A binder for this site must satisfy two kinds of surface at once. One part is a loop rich in proline and leucine, which offers nonpolar contact but also exposed backbone that wants hydrogen bonds. The other is a patch crowded with acids, with a few basic residues set among them. A side chain that suits one neighbor may offend the next. The target is the isopenicillin N synthase-like Fe(2+) 2OG dioxygenase domain-containing protein from Hypocreomycetidae, and the binder is a small helical protein of 89 residues. Every structure and every trial outcome described here, including any effect on binding, is a computational prediction, not a laboratory measurement.

Target sequence: MAVEVINYQRLLERDDDEIKRLAAICSNAGLFFLDLRGPDTEILLADLKPIIDAQRKFFGQKPEIKLPYASPLDGRGYDSFDEIFVQRLKLPRQEQVHGSLSLPEVLQAVETEVNNVSSRIDAILRDISMLLCQTLDPPVSTKVVDDPRNTGLSNLCLGISTAEAGTSVMGEHLDEDLLTITFYDEPFLEVLDRQTQTWKLVDVLEHLPIVNVGDRFQAFSDGRLHAPLHRVKQTANQIDLIMYDLDASVQQMC

Starting binder sequence: GSRFLREWAREGPSSPEAAKKFLKSFRLRDPREAREGLHEVESLILEFGRNTEALARYLREEFGMSEETARFVAENIENIRNKMKSLFS

Backbone model:
């Protein structure tokens, strides 16, 4: 399975050929590399390095420093899967929009970078989602993505895995969102190729994050968009991730 | 019914910390059943809405949950759904 590259600058310019490629990819493979190195988005890439440095410091701290940021039941904050050496810190977009996000001390030094990355990625994924909704025939409603203040459970997730190389870290799953973007420097993602029914390791392309369709977008599109089945493979002694999950907006019930 | 809710009934987590431990363990053991469990929880939210008492009774009758466990799950069902989405993705 070949993983295609989508140029976000061409999407911003509403290049018909790139938009058609985007829709075809998301209707078949359900994942692509996103090239953010154009003039309107390249500043986002510069913000990632200080965040990576700070999250490594946070995850390396003693449990008593990290645990105050744990959330027992609401899907945000610090979590660890100790059996497989995975740690995550989920930073809800809703809290950023409302100015109530509390960062761990070592991440406060990069608060500006965190806020910029979250807000810019949220806007990029909403733009891509609207293009997908509008390009499908018949079109899909954009109401689940057209209000950036209605965040659902959208979040920036900082992650680290330190399992021994070759270890199975997370079993196969679908993402429970609309779109997920992942910034990574080591191969970590295996995807089930639909045509061959074999697992394919996604390569690293320098500075290109990967975007995949979530199960909620597959459902909202009546299966016209495809959410790829995927799993995490520990390929190196340490894998650092910055991920953003775009969730559907909460619809008001009357 | 759902293996997820039957195992919740058997293990009996009735506090936020016990629920978090249960969810993490379940996700690692059986990610496919974890996803099915999330969809089942979402269906319960849709069916019962804000009717916590009816949901707690359903959980007791259909899955044999203790009164304490069924009340905890029913009162916290949306937070549990959100934590499942967070842990299972």
């Amino acid at each position: 399975m070949a993983v295609e590259v989508i140029n976000y600058q061409r999407l911003l310019e509403r290049d018909d050929d790139e938009i058609k490629r985007l829709a075809a990819i998301c209707s078949n493979a359900g994942l692509f590399f996103l090239d953010l190195r154009g003039p309107d988005t390249e500043i986002l890439l510069a913000d990632l390095k200080p965040i990576i440095d700070a999250q490594r410091k946070f995850f390396g701290q003693k449990p008593e420093i990290k645990l105050p940021y744990a959330s027992p039941l609401d899907g945000r904050g610090y979590d660890s899967f100790d059996e497989i050496f995975v740690q995550r810190l989920k930073l809800p977009r809703q809290e950023q929009v409302h100015g109530s996000l509390s960062l761990p001390e070592v991440l406060q030094a990069v608060e500006t970078e965190v806020n910029n990355v979250s807000s810019r990625i949220d806007a990029i994924l909403r733009d891509i989602s609207m293009l997908l909704c509008q390009t499908l025939d018949p079109p899909v409603s954009t109401k689940v993505v057209d209000d950036p203040r209605n965040t659902g459970l959208s979040n920036l997730c900082l992650g680290i895995s330190t399992a021994e190389a070759g270890t199975s870290v997370m079993g196969e799953h679908l993402d429970e969102d609309l779109l997920t973007i992942t910034f990574y420097d080591e191969p970590f993602l295996e995807v089930l190729d639909r045509q061959t029914q074999t697992w394919k390791l996604v390569d690293v392309l320098e500075h290109l994050p990967i975007v995949n369709v979530g199960d909620r977008f597959q459902a909202f599109s009546d299966g016209r968009l495809h959410a790829p089945l995927h799993r995490v493979k520990q390929t190196a002694n340490q894998i650092d991730l910055i991920m953003y999950d775009l969730d559907a907006s909460v619809q008001q019930m009357c | 019914g759902s293996r997820f809710l039957r195992e919740w009934a058997r293990e009996g987590p009735s506090s936020p910390e016990a629920a978090k431990k249960f969810l993490k363990s379940f996700r690692l053991r059986d990610p496919r059943e974890a996803r099915e469990g999330l969809h089942e929880v979402e269906s319960l939210i849709l069916e019962f809405g804000r009717n916590t008492e009816a949901l707690a009774r359903y959980l007791r009758e259909e899955f044999g949950m203790s009164e304490e466990t069924a009340r905890f799950v029913a009162e916290n069902i949306e937070n549990i759904r959100n934590k499942m989405k967070s842990l299972f993705s």

On the target, Ser71, Pro72 and Leu73 form the greasy loop. Asp79, Glu172, Glu176, Asp215, Asp245 and Asp247 supply negative charge, while Arg88, Lys90 and Arg216 supply positive charge. The binder meets them with its helices 2, 3 and 5 and its C-terminal tail. The starting design is the first baseline.

Problem: Pro16 sits near the beginning of the binder's helix 2. The trial makes the substitution Pro16Glu, trading a compact nonpolar residue for an acid. Does this end of the helix accept a charge?

Solution: Pro16Glu is strongly disfavored by the calculation, and the baseline stays. In the baseline, Pro16 rests against the target's Pro72. With Glu16 the model finds no placement it trusts, so there are no new contacts to read. A likely reason is that a charged side chain is a poor partner for a nonpolar proline.

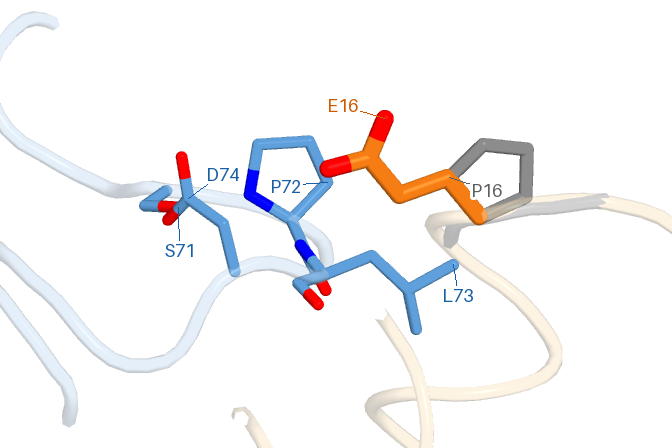
Pro16Glu laid onto the earlier design's pose, with the old side chain gray, the new one orange and the target's Ser71, Pro72, Leu73 and Asp74 blue. Dashes in these pictures mark polar contacts in a single prediction; some don't hold up in repeat predictions, and the text doesn't count them.

Problem: His39 lies in the middle of the binder's helix 3. The substitution is His39Asp, which keeps a polar group but makes it acidic. Is polarity enough here?

Solution: His39Asp is a poorer predicted binder, so the starting design remains the baseline. His39 hydrogen-bonds to the target's Asp215; Asp39 holds no steady contact. The nearby salt bridge between the binder's Glu42 and the target's Arg216 also disappears, though the backbone of Ser86 gains a hydrogen bond to Arg88. Repulsion between two acids plausibly explains the loss.

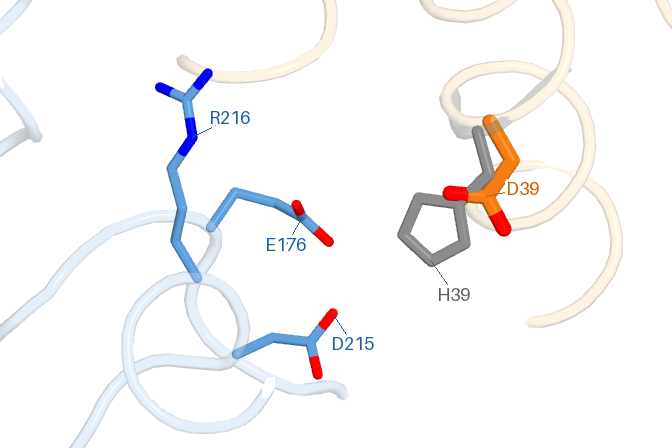
His39Asp beside the target's Glu176, Asp215 and Arg216.

Problem: Lys85, in the binder's helix 5, has target residues of both charges nearby. The substitution Lys85Met removes the charge and keeps a long, flexible chain. What is that charge worth?

Solution: Predicted binding is essentially unchanged, and the baseline is kept. Lys85 forms a salt bridge with the target's Asp247 but also lies close to the like-charged Arg216, while touching Leu153 and Glu176. Met85 gives up the salt bridge and lies against Leu153, Glu176 and Arg216. Perhaps losing an attraction and a repulsion together roughly balances out.

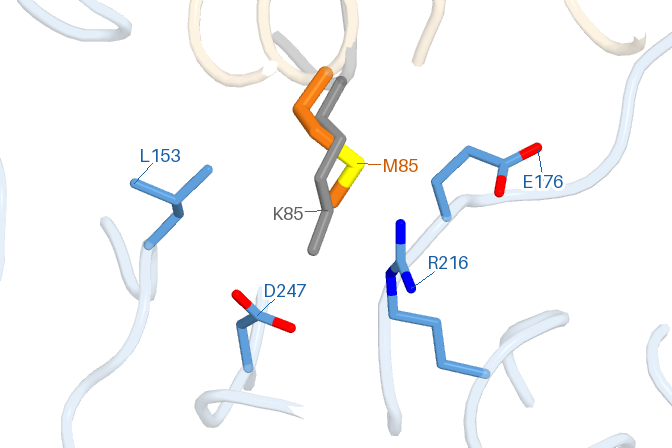
Lys85Met with the target's Leu153, Glu176, Arg216 and Asp247.

Problem: Glu17 is next to Pro16 in helix 2, at the margin of the interface. The substitution Glu17Met replaces an acid with a nonpolar chain near the greasy loop. Does extra nonpolar surface help?

Solution: Glu17Met is much less likely to bind, by the model, and the baseline does not move. Glu17 makes only a glancing contact with the target's Pro72, and the variant yields no placement the model is sure of. So slight a contact cannot account for so large a drop, and the cause stays open.

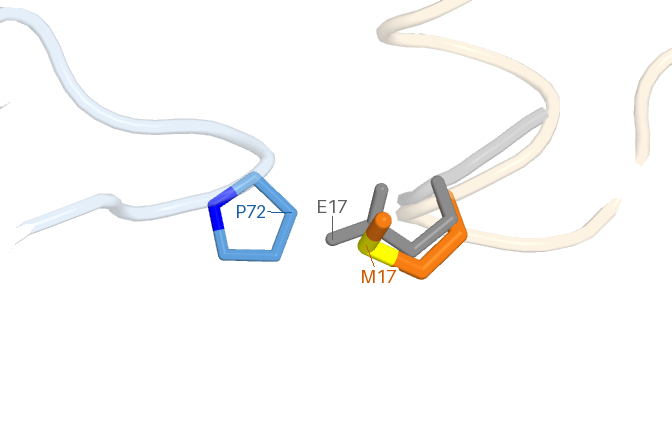
Glu17Met near the target's Pro72.

Problem: Asn79 is in helix 5, facing the same loop. The substitution Asn79Val swaps a polar amide for a small branched nonpolar side chain. Which suits a leucine neighbor?

Solution: Asn79Val is expected to reduce affinity sharply, so the starting design is still the baseline. Asn79 lies against the target's Leu73, a contact that valine might seem able to make too. Yet the model reaches no dependable pose with Val79. The listed contacts do not explain why.

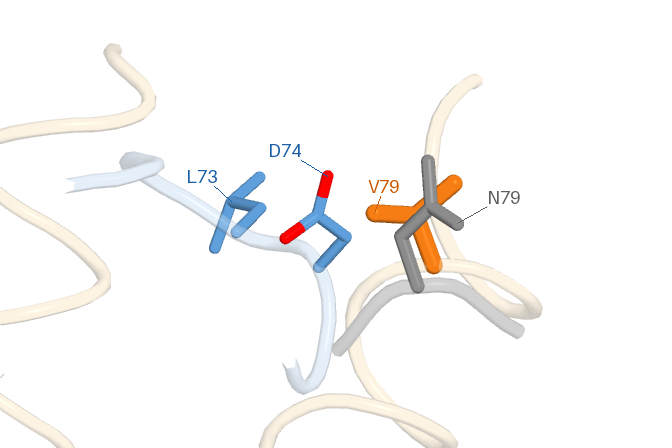
Asn79Val with the target's Leu73 and Asp74.

Problem: Arg35 is in helix 3, one turn before His39. The substitution Arg35Gln gives up a positive charge for a neutral amide. Can a shorter, uncharged group serve this stretch of the target?

Solution: Arg35Gln is a far better predicted binder and becomes the new baseline. Arg35 only leans on the target's Leu174. Gln35 contacts His173, and its side chain hydrogen-bonds to both the backbone of Leu174 and Glu176. Those added polar links probably contribute. Elsewhere, the binder's Arg32 trades its salt bridge with Glu172 for packing against Glu172 and Leu229, so the gain may not be wholly local.

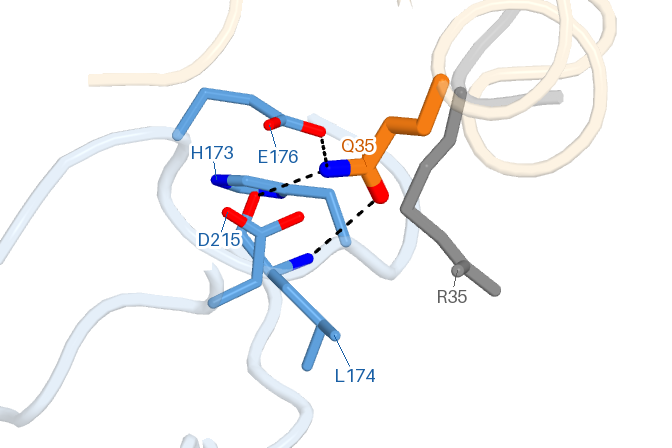
Arg35Gln among the target's His173, Leu174, Glu176 and Asp215.

Problem: With Gln35 in place, attention turns to Arg27, near the end of helix 2. The substitution Arg27Met removes its charge but keeps its reach. Does the target need a polar group here?

Solution: Predicted binding holds level, and the Gln35 design stays the baseline. Arg27 hydrogen-bonds to the target's His173; Met27 instead lies against Phe81 and Met170. Nonpolar contact may simply make up for the lost hydrogen bond. Small shifts elsewhere go both ways: Lys20 gains a salt bridge with Asp79, while Lys24 loses its packing there.

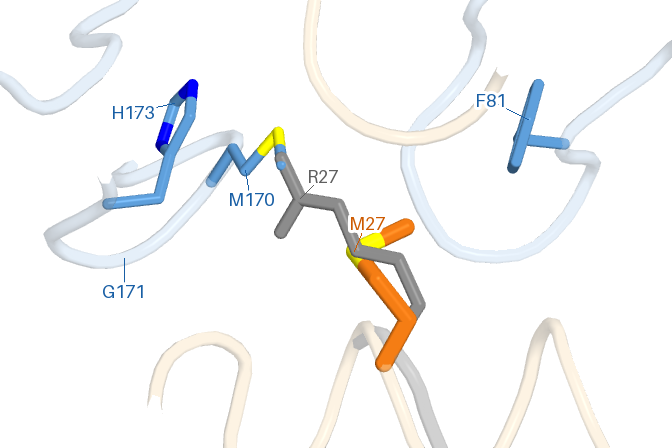
Arg27Met with the target's Phe81, Met170, Gly171 and His173.

Problem: Ser89 is the binder's last residue, in the tail beyond helix 5. The substitution Ser89Gln keeps it polar but makes it longer. Is more reach useful?

Solution: Ser89Gln is disfavored by the calculation, and the baseline holds. Ser89 touches the target's Asp175 and hydrogen-bonds to Asp245. Gln89 still touches Asp175, and its side chain hydrogen-bonds to the backbone of Glu176 while its own backbone bonds to Arg88. The link to Asp245 is gone. Losing it may matter, but the new bonds make this a weak explanation.

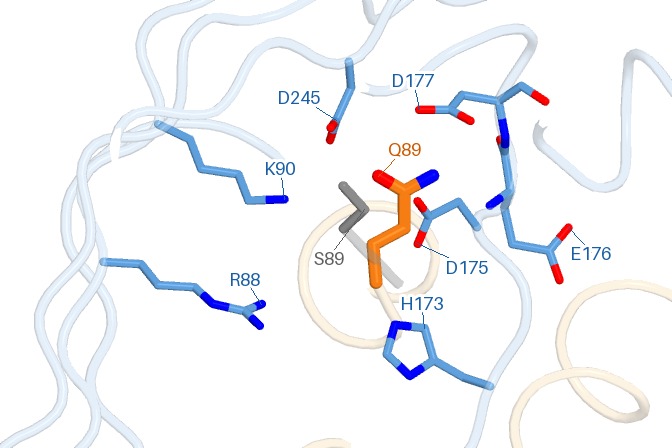
Ser89Gln near the target's Arg88, Lys90, His173, Asp175, Glu176, Asp177 and Asp245.

Problem: His39 comes up again, this time in the presence of Gln35. The substitution His39Leu removes its polarity altogether. Could a nonpolar side chain take over?

Solution: His39Leu is a much poorer predicted binder, so the baseline is retained. His39 now hydrogen-bonds to both Glu176 and Asp215 of the target, and Leu39 keeps no steady contact. A nonpolar group cannot offer hydrogen bonds to these acids, which is a likely cause. The binder's Phe88 also loses its contact with His173 and its backbone pairing with Glu176.

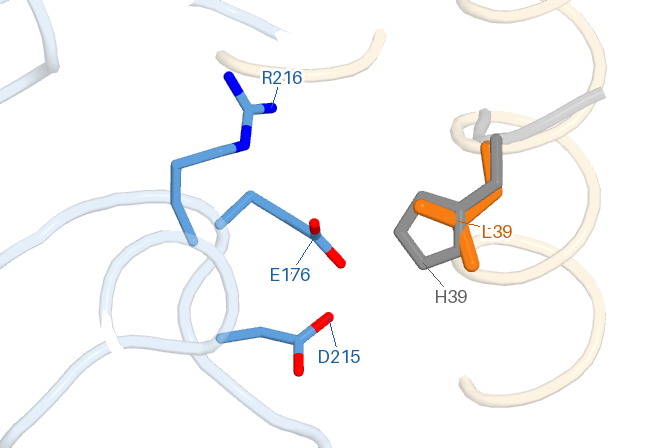
His39Leu beside the target's Glu176, Asp215 and Arg216.

Problem: Arg32 is near the start of helix 3. The substitution Arg32Leu exchanges a long cationic chain for a shorter nonpolar one. Does packing alone suffice?

Solution: Predicted binding is greatly reduced, and the baseline stands. Arg32 lies against the target's Glu172 and Leu229; Leu32 reaches only Glu172. Losing positive charge beside an acid, along with some reach, fits the result. Contacts made by the binder's Lys24, Arg27 and Asn79 are lost too, so the damage may spread beyond this position.

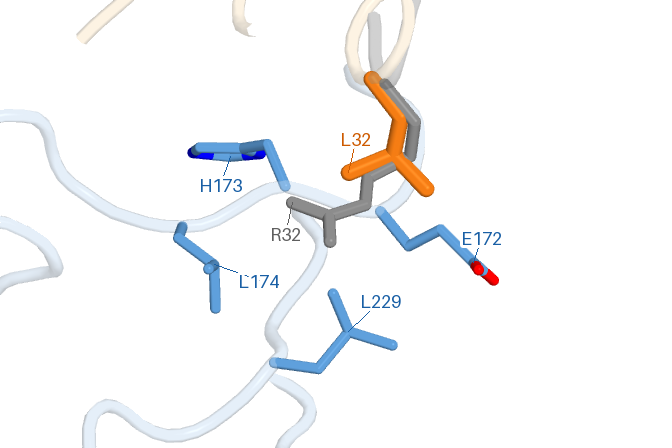
Arg32Leu with the target's Glu172, His173, Leu174 and Leu229.

Problem: Arg27 is changed once more, now to an aromatic residue: Arg27Phe. Does a ring do anything here that a flexible chain does not?

Solution: The calculation sees no real difference from the baseline, which is kept. The hydrogen bond to the target's His173 is replaced by contact with Met170. As with Met27, nonpolar contact plausibly offsets the lost polar one. The binder's Ser89 gains a hydrogen bond to Lys90, while Gln35 loses its packing on His173.

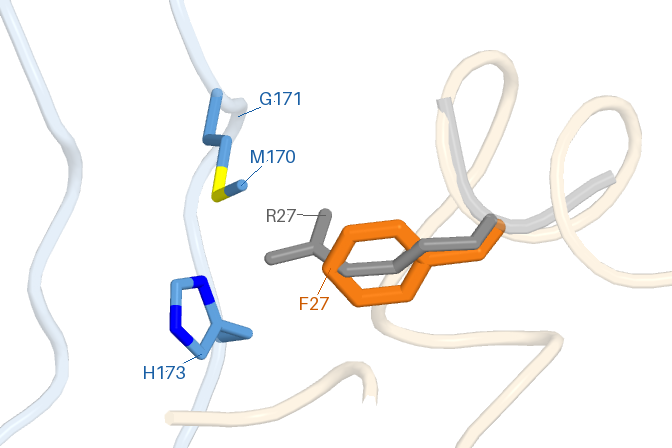
Arg27Phe near the target's Met170, Gly171 and His173.

Problem: Lys20, in helix 2, faces the proline- and leucine-rich loop. The substitution Lys20Ile offers that loop a nonpolar side chain. Is like matched with like?

Solution: Lys20Ile is less likely to bind, by the model, and is not carried forward. Lys20 packs on the target's Pro72 and Leu73, and its side chain also hydrogen-bonds to the backbone of Ser71 and Pro72. Ile20 keeps only the contact with Pro72. Isoleucine's side chain cannot form those hydrogen bonds, which probably costs more than its nonpolar character repays.

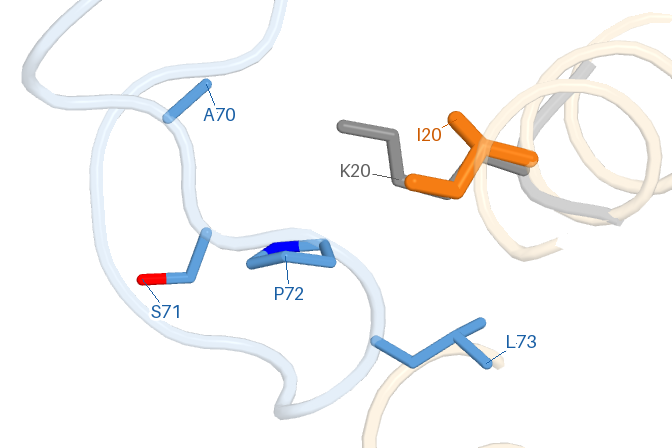
Lys20Ile against the target's Ala70, Ser71, Pro72 and Leu73.

Problem: Phe88 is in the C-terminal tail, just before Ser89. The substitution Phe88Ala cuts away its aromatic ring. How much does the ring matter?

Solution: Phe88Ala is expected to reduce affinity, leaving the baseline as it was. Phe88 packs on the target's His173 and Glu176 and pairs backbone to backbone with Glu176. Ala88 keeps only some packing on Glu176. Less side-chain surface is a reasonable explanation. The binder's Arg32 regains a salt bridge with Glu172, but His39 loses its hydrogen bond to Asp215.

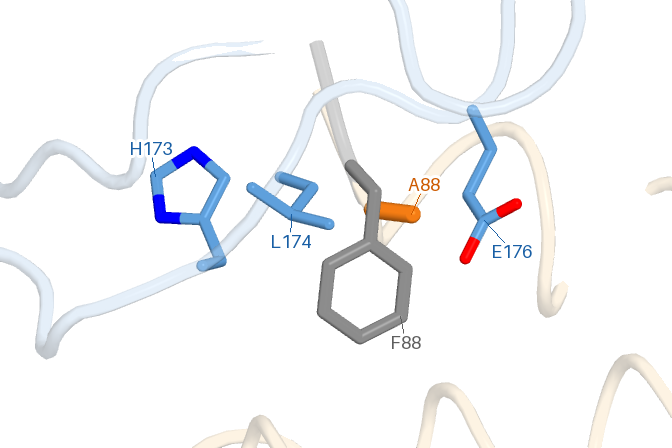
Phe88Ala with the target's His173, Leu174 and Glu176.

Problem: Leu46 is in the later part of helix 3, at the fringe of the interface. The substitution Leu46Ile only changes where the side chain branches. Is the model sensitive to that?

Solution: Predicted binding barely moves, and the baseline continues. Leu46 just grazes the target's Met253, and Ile46 has no steady contact. With so little at stake, a flat result is unsurprising.

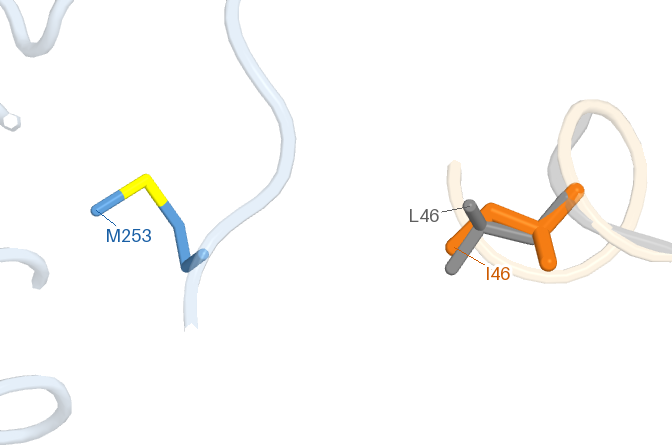
Leu46Ile near the target's Met253.

Problem: Lys83, in helix 5, points toward the loop and the strand beyond it. The substitution Lys83Tyr replaces a cation with an aromatic ring bearing a hydroxyl. Can it stand in for a charge near an acid?

Solution: Lys83Tyr is favored by the calculation, a plain improvement, and joins Gln35 in the new baseline. Lys83 packs on the target's Leu73 and Asp74 and forms a salt bridge with Asp79. Tyr83 packs on Asp74 and Gly75 and replaces the salt bridge with a hydrogen bond to Asp79. Tyrosine may succeed by combining a broad ring with a polar group. The binder's Arg27 and Phe88 also gain contact with Met170.

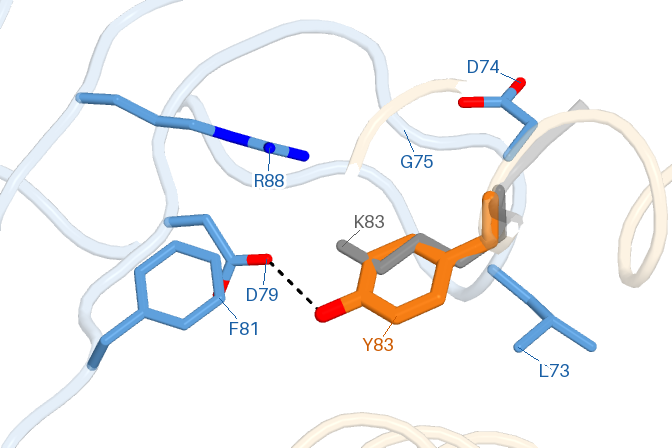
Lys83Tyr among the target's Leu73, Asp74, Gly75, Asp79, Phe81 and Arg88.

Problem: Lys85 is revisited with Gln35 and Tyr83 both present. The substitution is Lys85Leu, nonpolar and branched. Does the charge count for more in this setting?

Solution: Lys85Leu comes out about even with the baseline and is not adopted. Lys85 has a salt bridge with the target's Asp247, a side-chain hydrogen bond to the backbone of Glu176, and the like-charged Arg216 close by. Leu85 simply packs on Leu153 and Glu176. As with Met85, relief from repulsion may offset the lost attractions.

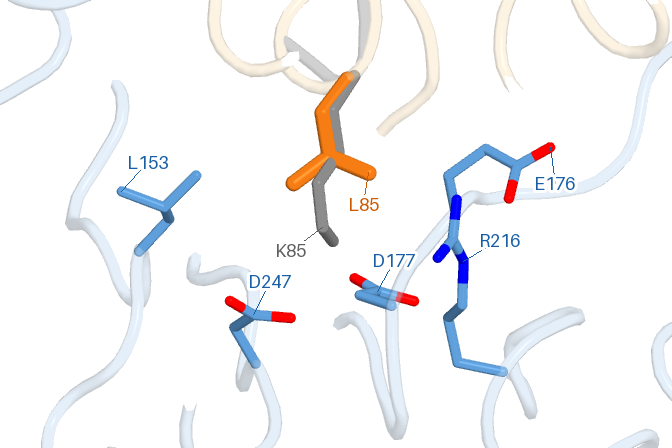
Lys85Leu with the target's Leu153, Glu176, Asp177, Arg216 and Asp247.

The overall best design is therefore the starting binder with Arg35Gln + Lys83Tyr, and its predicted binding is far better than the starting design's.

Final binder sequence: GSRFLREWAREGPSSPEAAKKFLKSFRLRDPREAQEGLHEVESLILEFGRNTEALARYLREEFGMSEETARFVAENIENIRNYMKSLFS

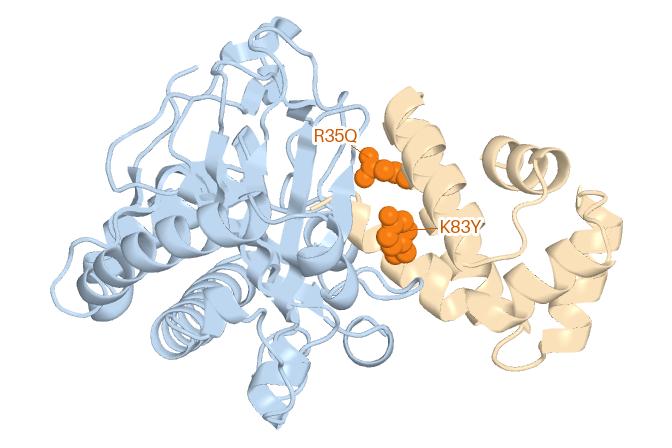
The whole final complex, with the target pale blue, the binder pale orange and the side chains that differ from the start shown as orange spheres.

What does this target want from a binder? The predictions favor polar, non-acidic side chains facing its acids: glutamine at 35, histidine at 39, where both aspartate and leucine do worse, and arginine at 32 rather than leucine. Along the loop from Ser71 to Leu73, they favor proline at 16 over glutamate, and lysine at 20, which can bond to exposed backbone, over isoleucine. Tyrosine at 83 and phenylalanine at 88 point to the value of aromatic surface, with a polar group added at 83 to meet Asp79. Glutamate at 17, asparagine at 79 and serine at 89 are also best left alone, though the contacts do not make the reasons clear. Positions 27 and 85 tolerate nonpolar replacements without predicted gain, and 46 matters little in the one change tried. The main things to avoid are an acid facing the target's acids, an acid pressed on Pro72, and nonpolar swaps at 20 and 39 that sacrifice hydrogen bonds.